# A minibinder against a four-helix bundle protein

The target, a four-helix bundle protein from Gemmatimonadota: MYTAAYYGVRSPNLICAVSLPMASYERFAAWKLSYDLALKVYDATDSFPSSELYGLTSQIRRAAFSVAANIAEGAAKRGRREFRRYLDIALGSITEVEVALRLARDRRYLTHEAWEQLERLRNHAGAVTWRLYQAVR

The starting binder, 92 residues long: SEEEEKREVREIYKSLFPDDEGFAGVPDPGATPEEMIAIFKDVLEVADAEQLEKLEANDKKLIEVLDEKKYPRSLKLFRRQLELVQEAKRRQ

Predicted complex (target, then binder):
């Protein structure tokens, strides 16, 4: 059902999208919060030790991006069952970010204040995503 | 306190709707009003007509039975939610 994102590539008959198309996922607070989380994770991990570049830095960045990516992919799918499945995957990635943030705090890669800000955002994104998951039956 | 008010409202909700544990509009512990509205808006984006009728009915019932003096913050939230669900119904 997400034809606006595919106009010009998939269907020449989809000419009704004459204005800039909005991506289906952009309407969801769950996505917006998760994308903001990913941006802030990238910013915060810039200061991690270089020894973690292919370790914790890579792992948490991938997990944080995965939350937003899965919400977006689910929103592009036809049907509520598939959307729910991708939201479930996104919830798993949110948990992975929680563990990684905890490790970063305990390794002192994050100040307590930086950890608190990221954890609050992660928790908020998780709450919105969880409620959306429950609503999509 | 605000959190105590929320707890009492959740108990009243369980009493009114014993078979419904997934009402998205009931105040969550620690959630700000803005967070609760963001959740409700996302739910409205995916709700079908049956779900919209249920959400509307639940908010109307809570507004009807709750004492304004005891639950002013919760009533403010439910009235805003009712506006949003009624708007969503008009868009269908």
């Amino acid at each position: 059902m997400y034809t606006a994102a595919y106009y010009g590539v998939r269907s020449p008959n989809l000419i009704c999208a004459v204005s800039l198309p909005m991506a289906s996922y952009e309407r969801f607070a769950a996505w917006k919060l998760s994308y903001d989380l990913a941006l802030k994770v990238y910013d915060a991990t810039d200061s991690f030790p270089s020894s973690e570049l292919y370790g914790l830095t890579s792992q948490i960045r991938r997990a944080a991006f995965s939350v937003a990516a899965n919400i977006a992919e689910g929103a592009a799918k036809r049907g509520r069952r598939e959307f729910r499945r991708y939201l479930d995957i996104a919830l798993g990635s949110i948990t992975e970010v929680e563990v990684a943030l905890r490790l970063a705090r305990d390794r002192r890669y994050l100040t307590h204040e930086a950890w608190e800000q990221l954890e609050r955002l992660r928790n908020h994104a998780g709450a919105v995503t969880w409620r959306l998951y429950q609503a999509v039956r | 306190s605000e959190e105590e008010e929320k707890r009492e409202v959740r108990e009243i909700y369980k009493s009114l709707f014993p078979d419904d544990e997934g009402f998205a509009g009931v105040p969550d512990p620690g959630a700000t009003p803005e967070e609760m509205i963001a959740i409700f808006k996302d739910v409205l984006e995916v709700a079908d007509a049956e779900q919209l009728e249920k959400l509307e009915a639940n908010d109307k019932k809570l507004i009807e039975v709750l004492d304004e003096k005891k639950y002013p913050r919760s009533l403010k939230l439910f009235r805003r939610q009712l506006e949003l669900v009624q708007e969503a119904k008009r868009r269908q």

The site comprises target residues Arg27 to Ala30, Arg80, Phe83 and the stretch from His124 to Arg137. The binder meets it mainly through helix 2, helped by the preceding loop and helix 3. All structures and outcomes here are computed, not measured. Each trial is compared with the baseline, the best design so far.

## Helix 2 and the preceding loop

Problem: Is Ala24Glu + Glu35Lys predicted to weaken or strengthen the binder's grip?

Solution: Neither. Loop residue 24 still only grazes target Arg131, and helix 2 residue 35 rests on target His124 with either charge.

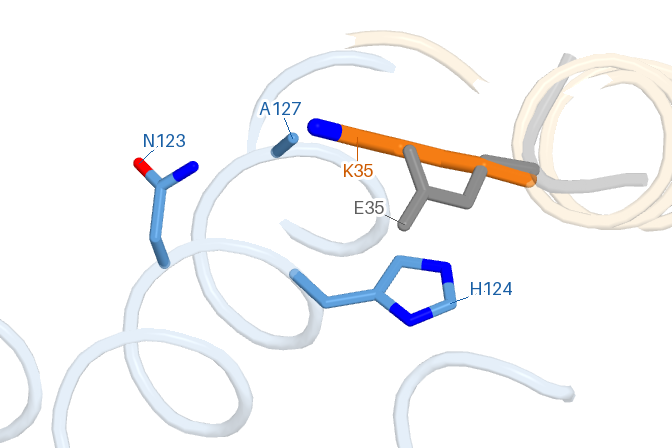
Glu35Lys near target His124, with the old side chain gray, the new one orange and target residues blue. Each close-up shows one of several predicted models, with close polar atoms joined by dashes; some don't hold up in repeat predictions, and the text doesn't count them.

Problem: After Val43Phe + Val46Glu, how does predicted binding compare with the baseline?

Solution: It is far worse, and no reliable pose emerges. In helix 2, Val43 touches target Ala135, while Val46 nestles among target Phe28, Phe83, Leu132, Ala135 and Val136. Burying a charge there is probably costly, though the bulky Phe43 may contribute.

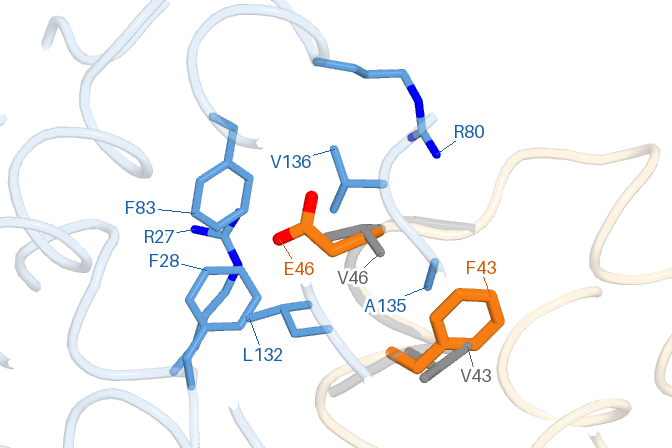
Val43Phe + Val46Glu, laid onto the earlier pose, near target Phe28, Leu132 and Ala135.

Problem: Does Ile39Lys + Val46Ala increase, decrease or preserve predicted binding?

Solution: It decreases it sharply, leaving the binder's placement uncertain. Ile39 of helix 2 lies against target Val128 and Arg131. Lysine could repel that arginine, and alanine could underfill the hydrophobic pocket around position 46.

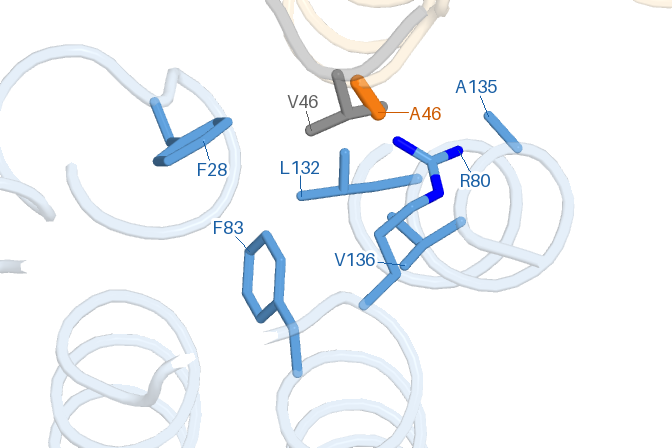
Val46Ala, laid onto the earlier pose, near target Phe28, Leu132 and Val136.

Problem: Would Asp42Val + Val43Asp be expected to loosen or tighten the grip?

Solution: Loosen it greatly, with no dependable pose. Asp42 of helix 2 hydrogen-bonds to the backbone of target Ala29 and Ala30, which a valine side chain cannot do. Asp43 also brings charge to a nonpolar contact, so either mutation could be responsible.

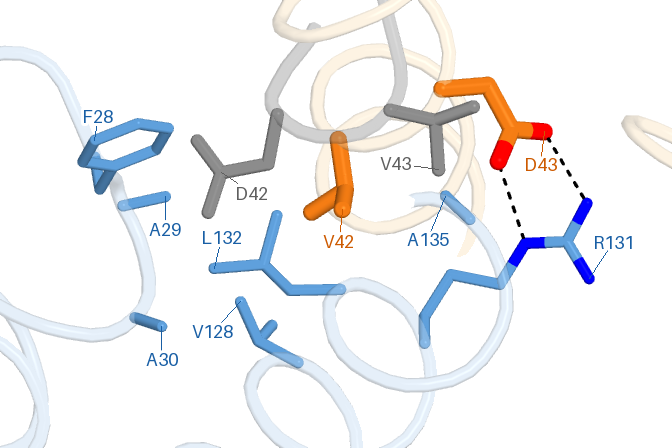
Asp42Val + Val43Asp near target Ala29, Ala30 and Ala135.

Problem: How does Glu21Asp compare with the baseline in modelled binding?

Solution: It is comparable. In the loop, Glu21 has no lasting target contact, and Asp21 merely brushes target Gln134.

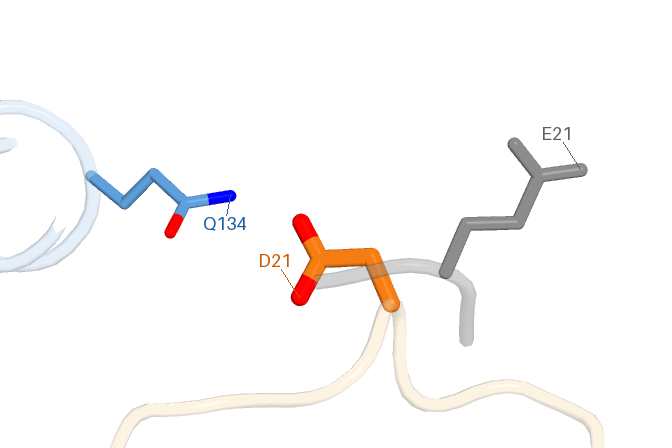
Glu21Asp near target Gln134.

## Around target Phe28

Problem: Is computed binding increased, decreased or unchanged by Asp42Trp + Val46Trp?

Solution: Greatly decreased, and the pose changes. Trp42 trades the bonds to target Ala29 and Ala30 for one to the backbone of Ala75. Trp46 lies outside the pocket, against target Arg78 and Gly79. The rings seem too large for the original fit.

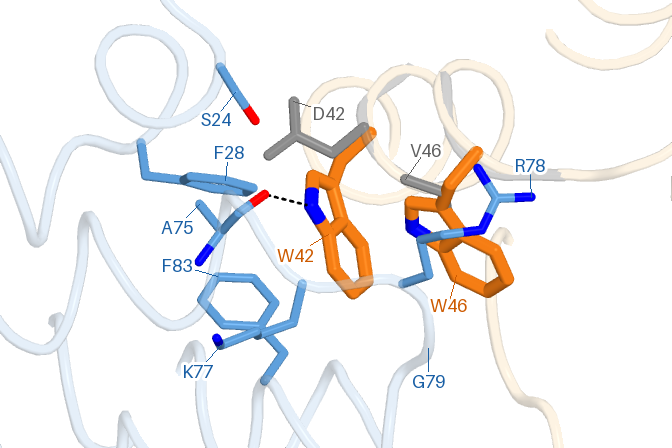
Asp42Trp + Val46Trp, with the old binder laid onto the new pose, near target Phe28, Ala75 and Arg78.

Problem: Does Ala38His + Glu45Trp weaken or strengthen the predicted grip?

Solution: Neither. On helix 2, His38 makes fuller contact with target Ala29. Trp45 still touches target Arg27 and Phe28 but gives up the salt bridge to Arg27, and binder Val46 loses target Phe83. Gains and losses may cancel.

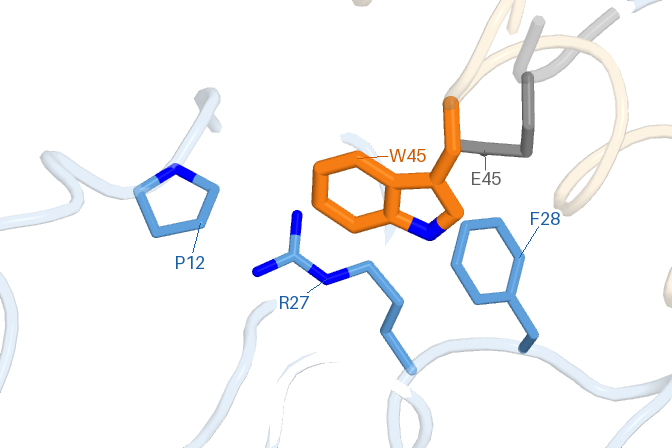
Glu45Trp beside target Arg27 and Phe28.

## Around target Arg131

Problem: Following Asp28Glu + Ile39Ser, how does predicted binding compare?

Solution: It is better, and this becomes the baseline. In the loop, the longer Glu28 keeps the salt bridge to target Arg131 and adds packing against it and Ala127. Ser39 keeps target Val128 but releases Arg131, which now meets binder Ala24, Val43 and the backbone of Val26. Binder Asp42 loses its bond to target Ala30. The smaller serine may make room for the arginine, but neither mutation is tested alone.

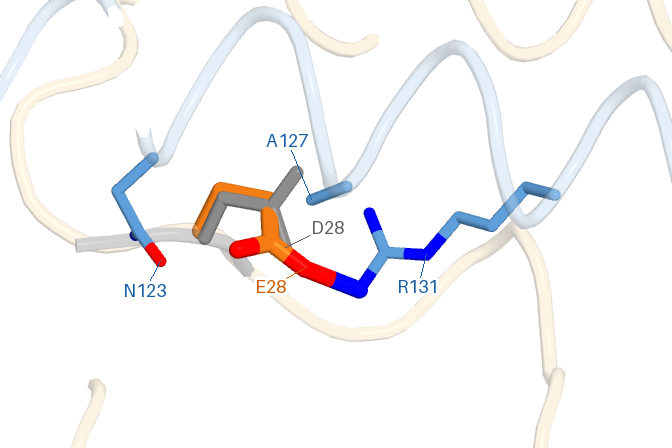
Asp28Glu, with the old binder laid onto the new pose, near target Ala127 and Arg131.

Problem: Does Glu28Arg raise, lower or preserve computed binding?

Solution: It raises it, and Arg28 is carried forward. The binder's arginine still touches target Ala127 but replaces the salt bridge with a like charge near Arg131, so local contacts do not explain the gain. Elsewhere, binder Glu35 pairs with target Arg120 and binder Asp42 regains target Ala30, while binder Asp48 loses its salt bridge to target Arg137.

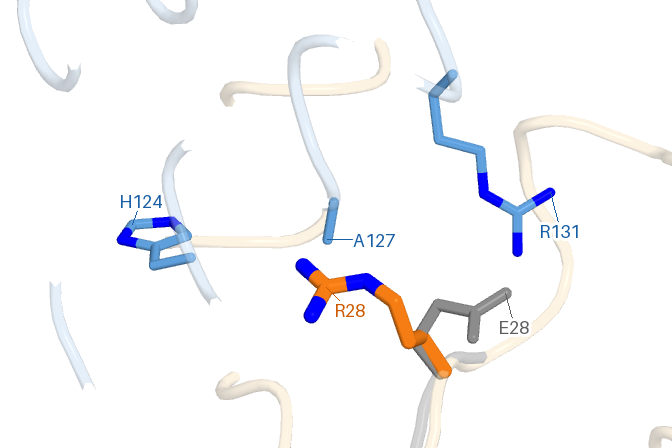
Glu28Arg, with the old binder laid onto the new pose, near target Ala127 and Arg131.

## Along helix 2 and its neighbours

Problem: Is Asp42Glu + Val46Phe predicted to strengthen or weaken the grip?

Solution: Weaken it greatly. Glu42 bonds to the backbone of target Ala29 but no longer Ala30. Phe46 adds packing against target Arg80 and Phe83, while binder Glu35 loses target Arg120 and His124. The larger side chains may unseat the helix.

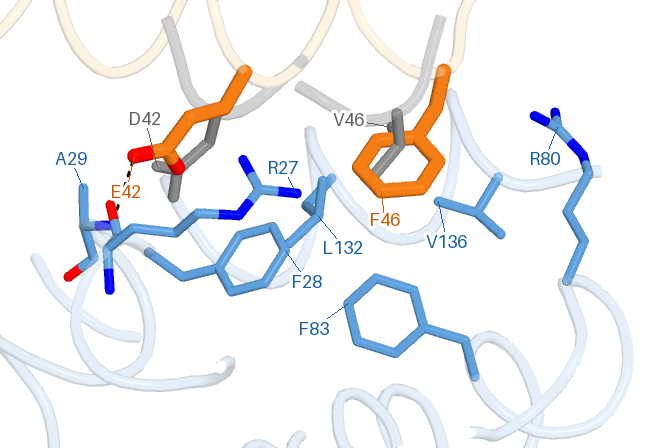
Asp42Glu + Val46Phe near target Phe28, Ala29 and Phe83.

Problem: On the current baseline, how does Glu21Asp fare in predicted binding?

Solution: About the same. Either acid only skims target Gln134, and the loss of binder Glu35's salt bridge to target Arg120 has no evident cost.

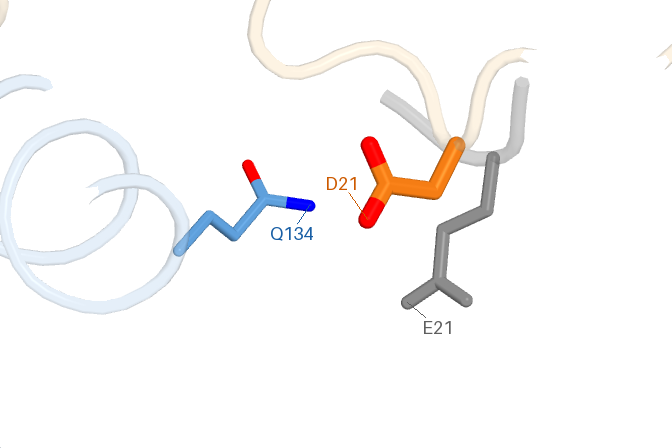
Glu21Asp beside target Gln134.

Problem: Is modelled binding increased, decreased or unchanged by Phe40Leu + Leu55Ile?

Solution: Increased, and both mutations join the baseline. In helix 2, Leu40 rests against target Arg131, where Phe40 has no stable contact. Binder Ser39 gains a hydrogen bond to that arginine, and binder Arg28 no longer sits close to its charge. Position 55 in helix 3 stays off the target. Better accommodation of Arg131 is a plausible cause, though Ile55 could help indirectly.

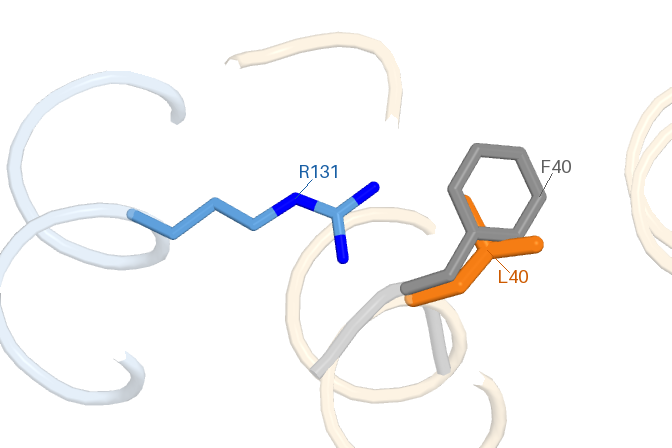
Phe40Leu beside target Arg131.

Problem: Would Asp42Phe be expected to tighten or loosen the grip?

Solution: Loosen it severely, with no convincing pose. Phenylalanine adds bulk and cannot accept hydrogen bonds from the backbone of target Ala29 and Ala30. This lone mutation suggests that the short carboxylate is an anchor.

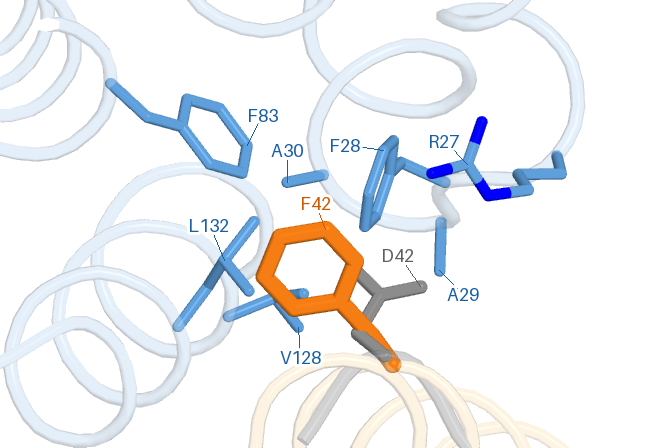
Asp42Phe, laid onto the earlier pose, near target Phe28, Ala29 and Ala30.

Problem: After Val46Thr, how does predicted binding compare with the baseline?

Solution: It is far worse, and the pose becomes uncertain. Threonine resembles valine in shape but would place a hydroxyl among target Leu132, Ala135 and Val136. With the earlier variants, this suggests the pocket needs both valine's size and its nonpolar character.

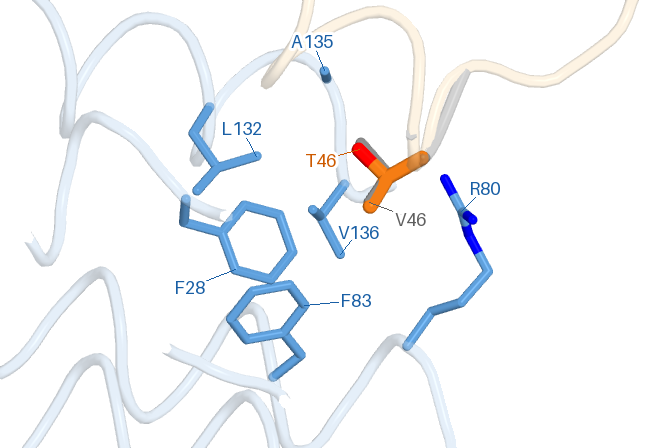
Val46Thr, laid onto the earlier pose, near target Leu132, Ala135 and Val136.

Problem: Does Ser39Pro + Gln51Leu increase, decrease or preserve computed binding?

Solution: It decreases it greatly. Pro39 touches target Val128 and Arg131 but loses serine's hydrogen bond and may distort helix 2. In helix 3, Leu51 still touches target Ala135 but loses glutamine's bond to that backbone and its contact with Arg137. Either loss could matter.

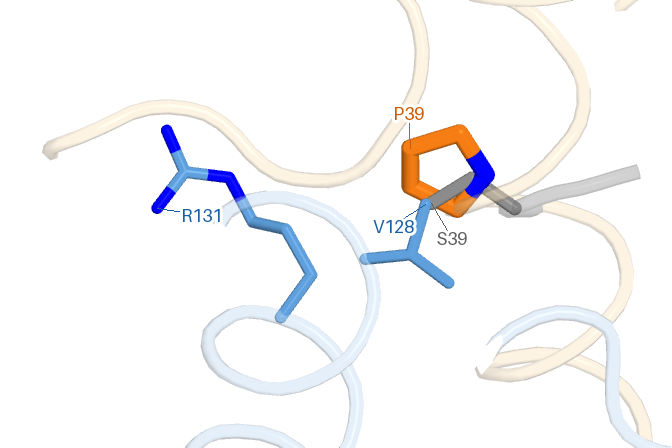
Ser39Pro near target Val128 and Arg131.

Problem: Does Ala31Asn weaken or strengthen the predicted grip?

Solution: It weakens it. Both versions of this loop residue only graze target His124, so the contacts offer no explanation.

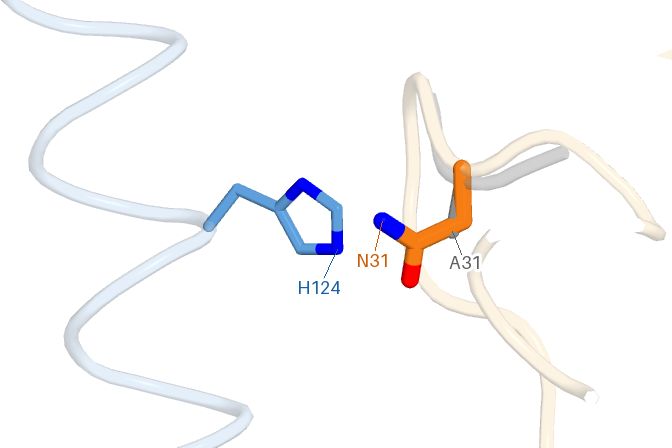
Ala31Asn near target His124.

## What this target wants

The best design carries Asp28Arg + Ile39Ser + Phe40Leu + Leu55Ile. It is predicted to bind far better than the start, with a confidently modelled interface.

Its sequence: SEEEEKREVREIYKSLFPDDEGFAGVPRPGATPEEMIASLKDVLEVADAEQLEKIEANDKKLIEVLDEKKYPRSLKLFRRQLELVQEAKRRQ

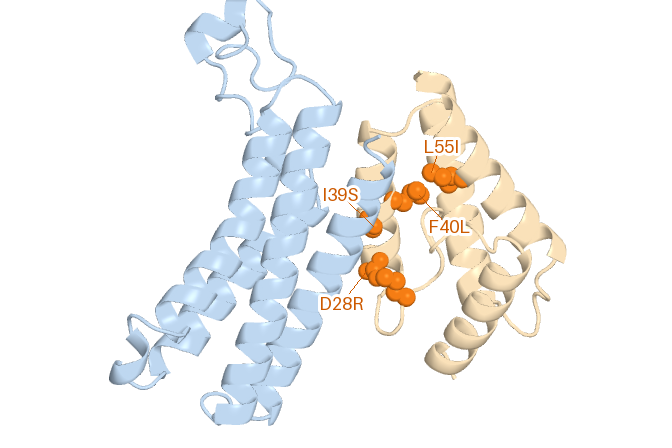
The final complex, with the target pale blue, the binder pale orange and side chains that differ from the start as orange spheres.

The predictions favor two anchors on binder helix 2: Asp42, a short acid bonding to the backbone of target Ala29 and Ala30, and Val46, a compact hydrophobe against target Leu132, Ala135 and Val136. Around target Arg131 they favor small, polar Ser39 with nonpolar Leu40 and Val43, though these are never varied alone. At binder position 28, arginine is preferred to glutamate.

Binder Gln51 bonds to the backbone of target Ala135, and binder Asp48 and Glu50 pair with target Arg137, but their individual worth is untested. Binder positions 21, 24, 35, 38 and 45 appear to tolerate the substitutions tried.

The predictions argue against bulk or lost hydrogen bonding at binder position 42, any change in size or polarity at 46, and asparagine at 31. Lysine or proline at 39, phenylalanine or aspartate at 43 and leucine at 51 also merit caution, though each appears only in a pair.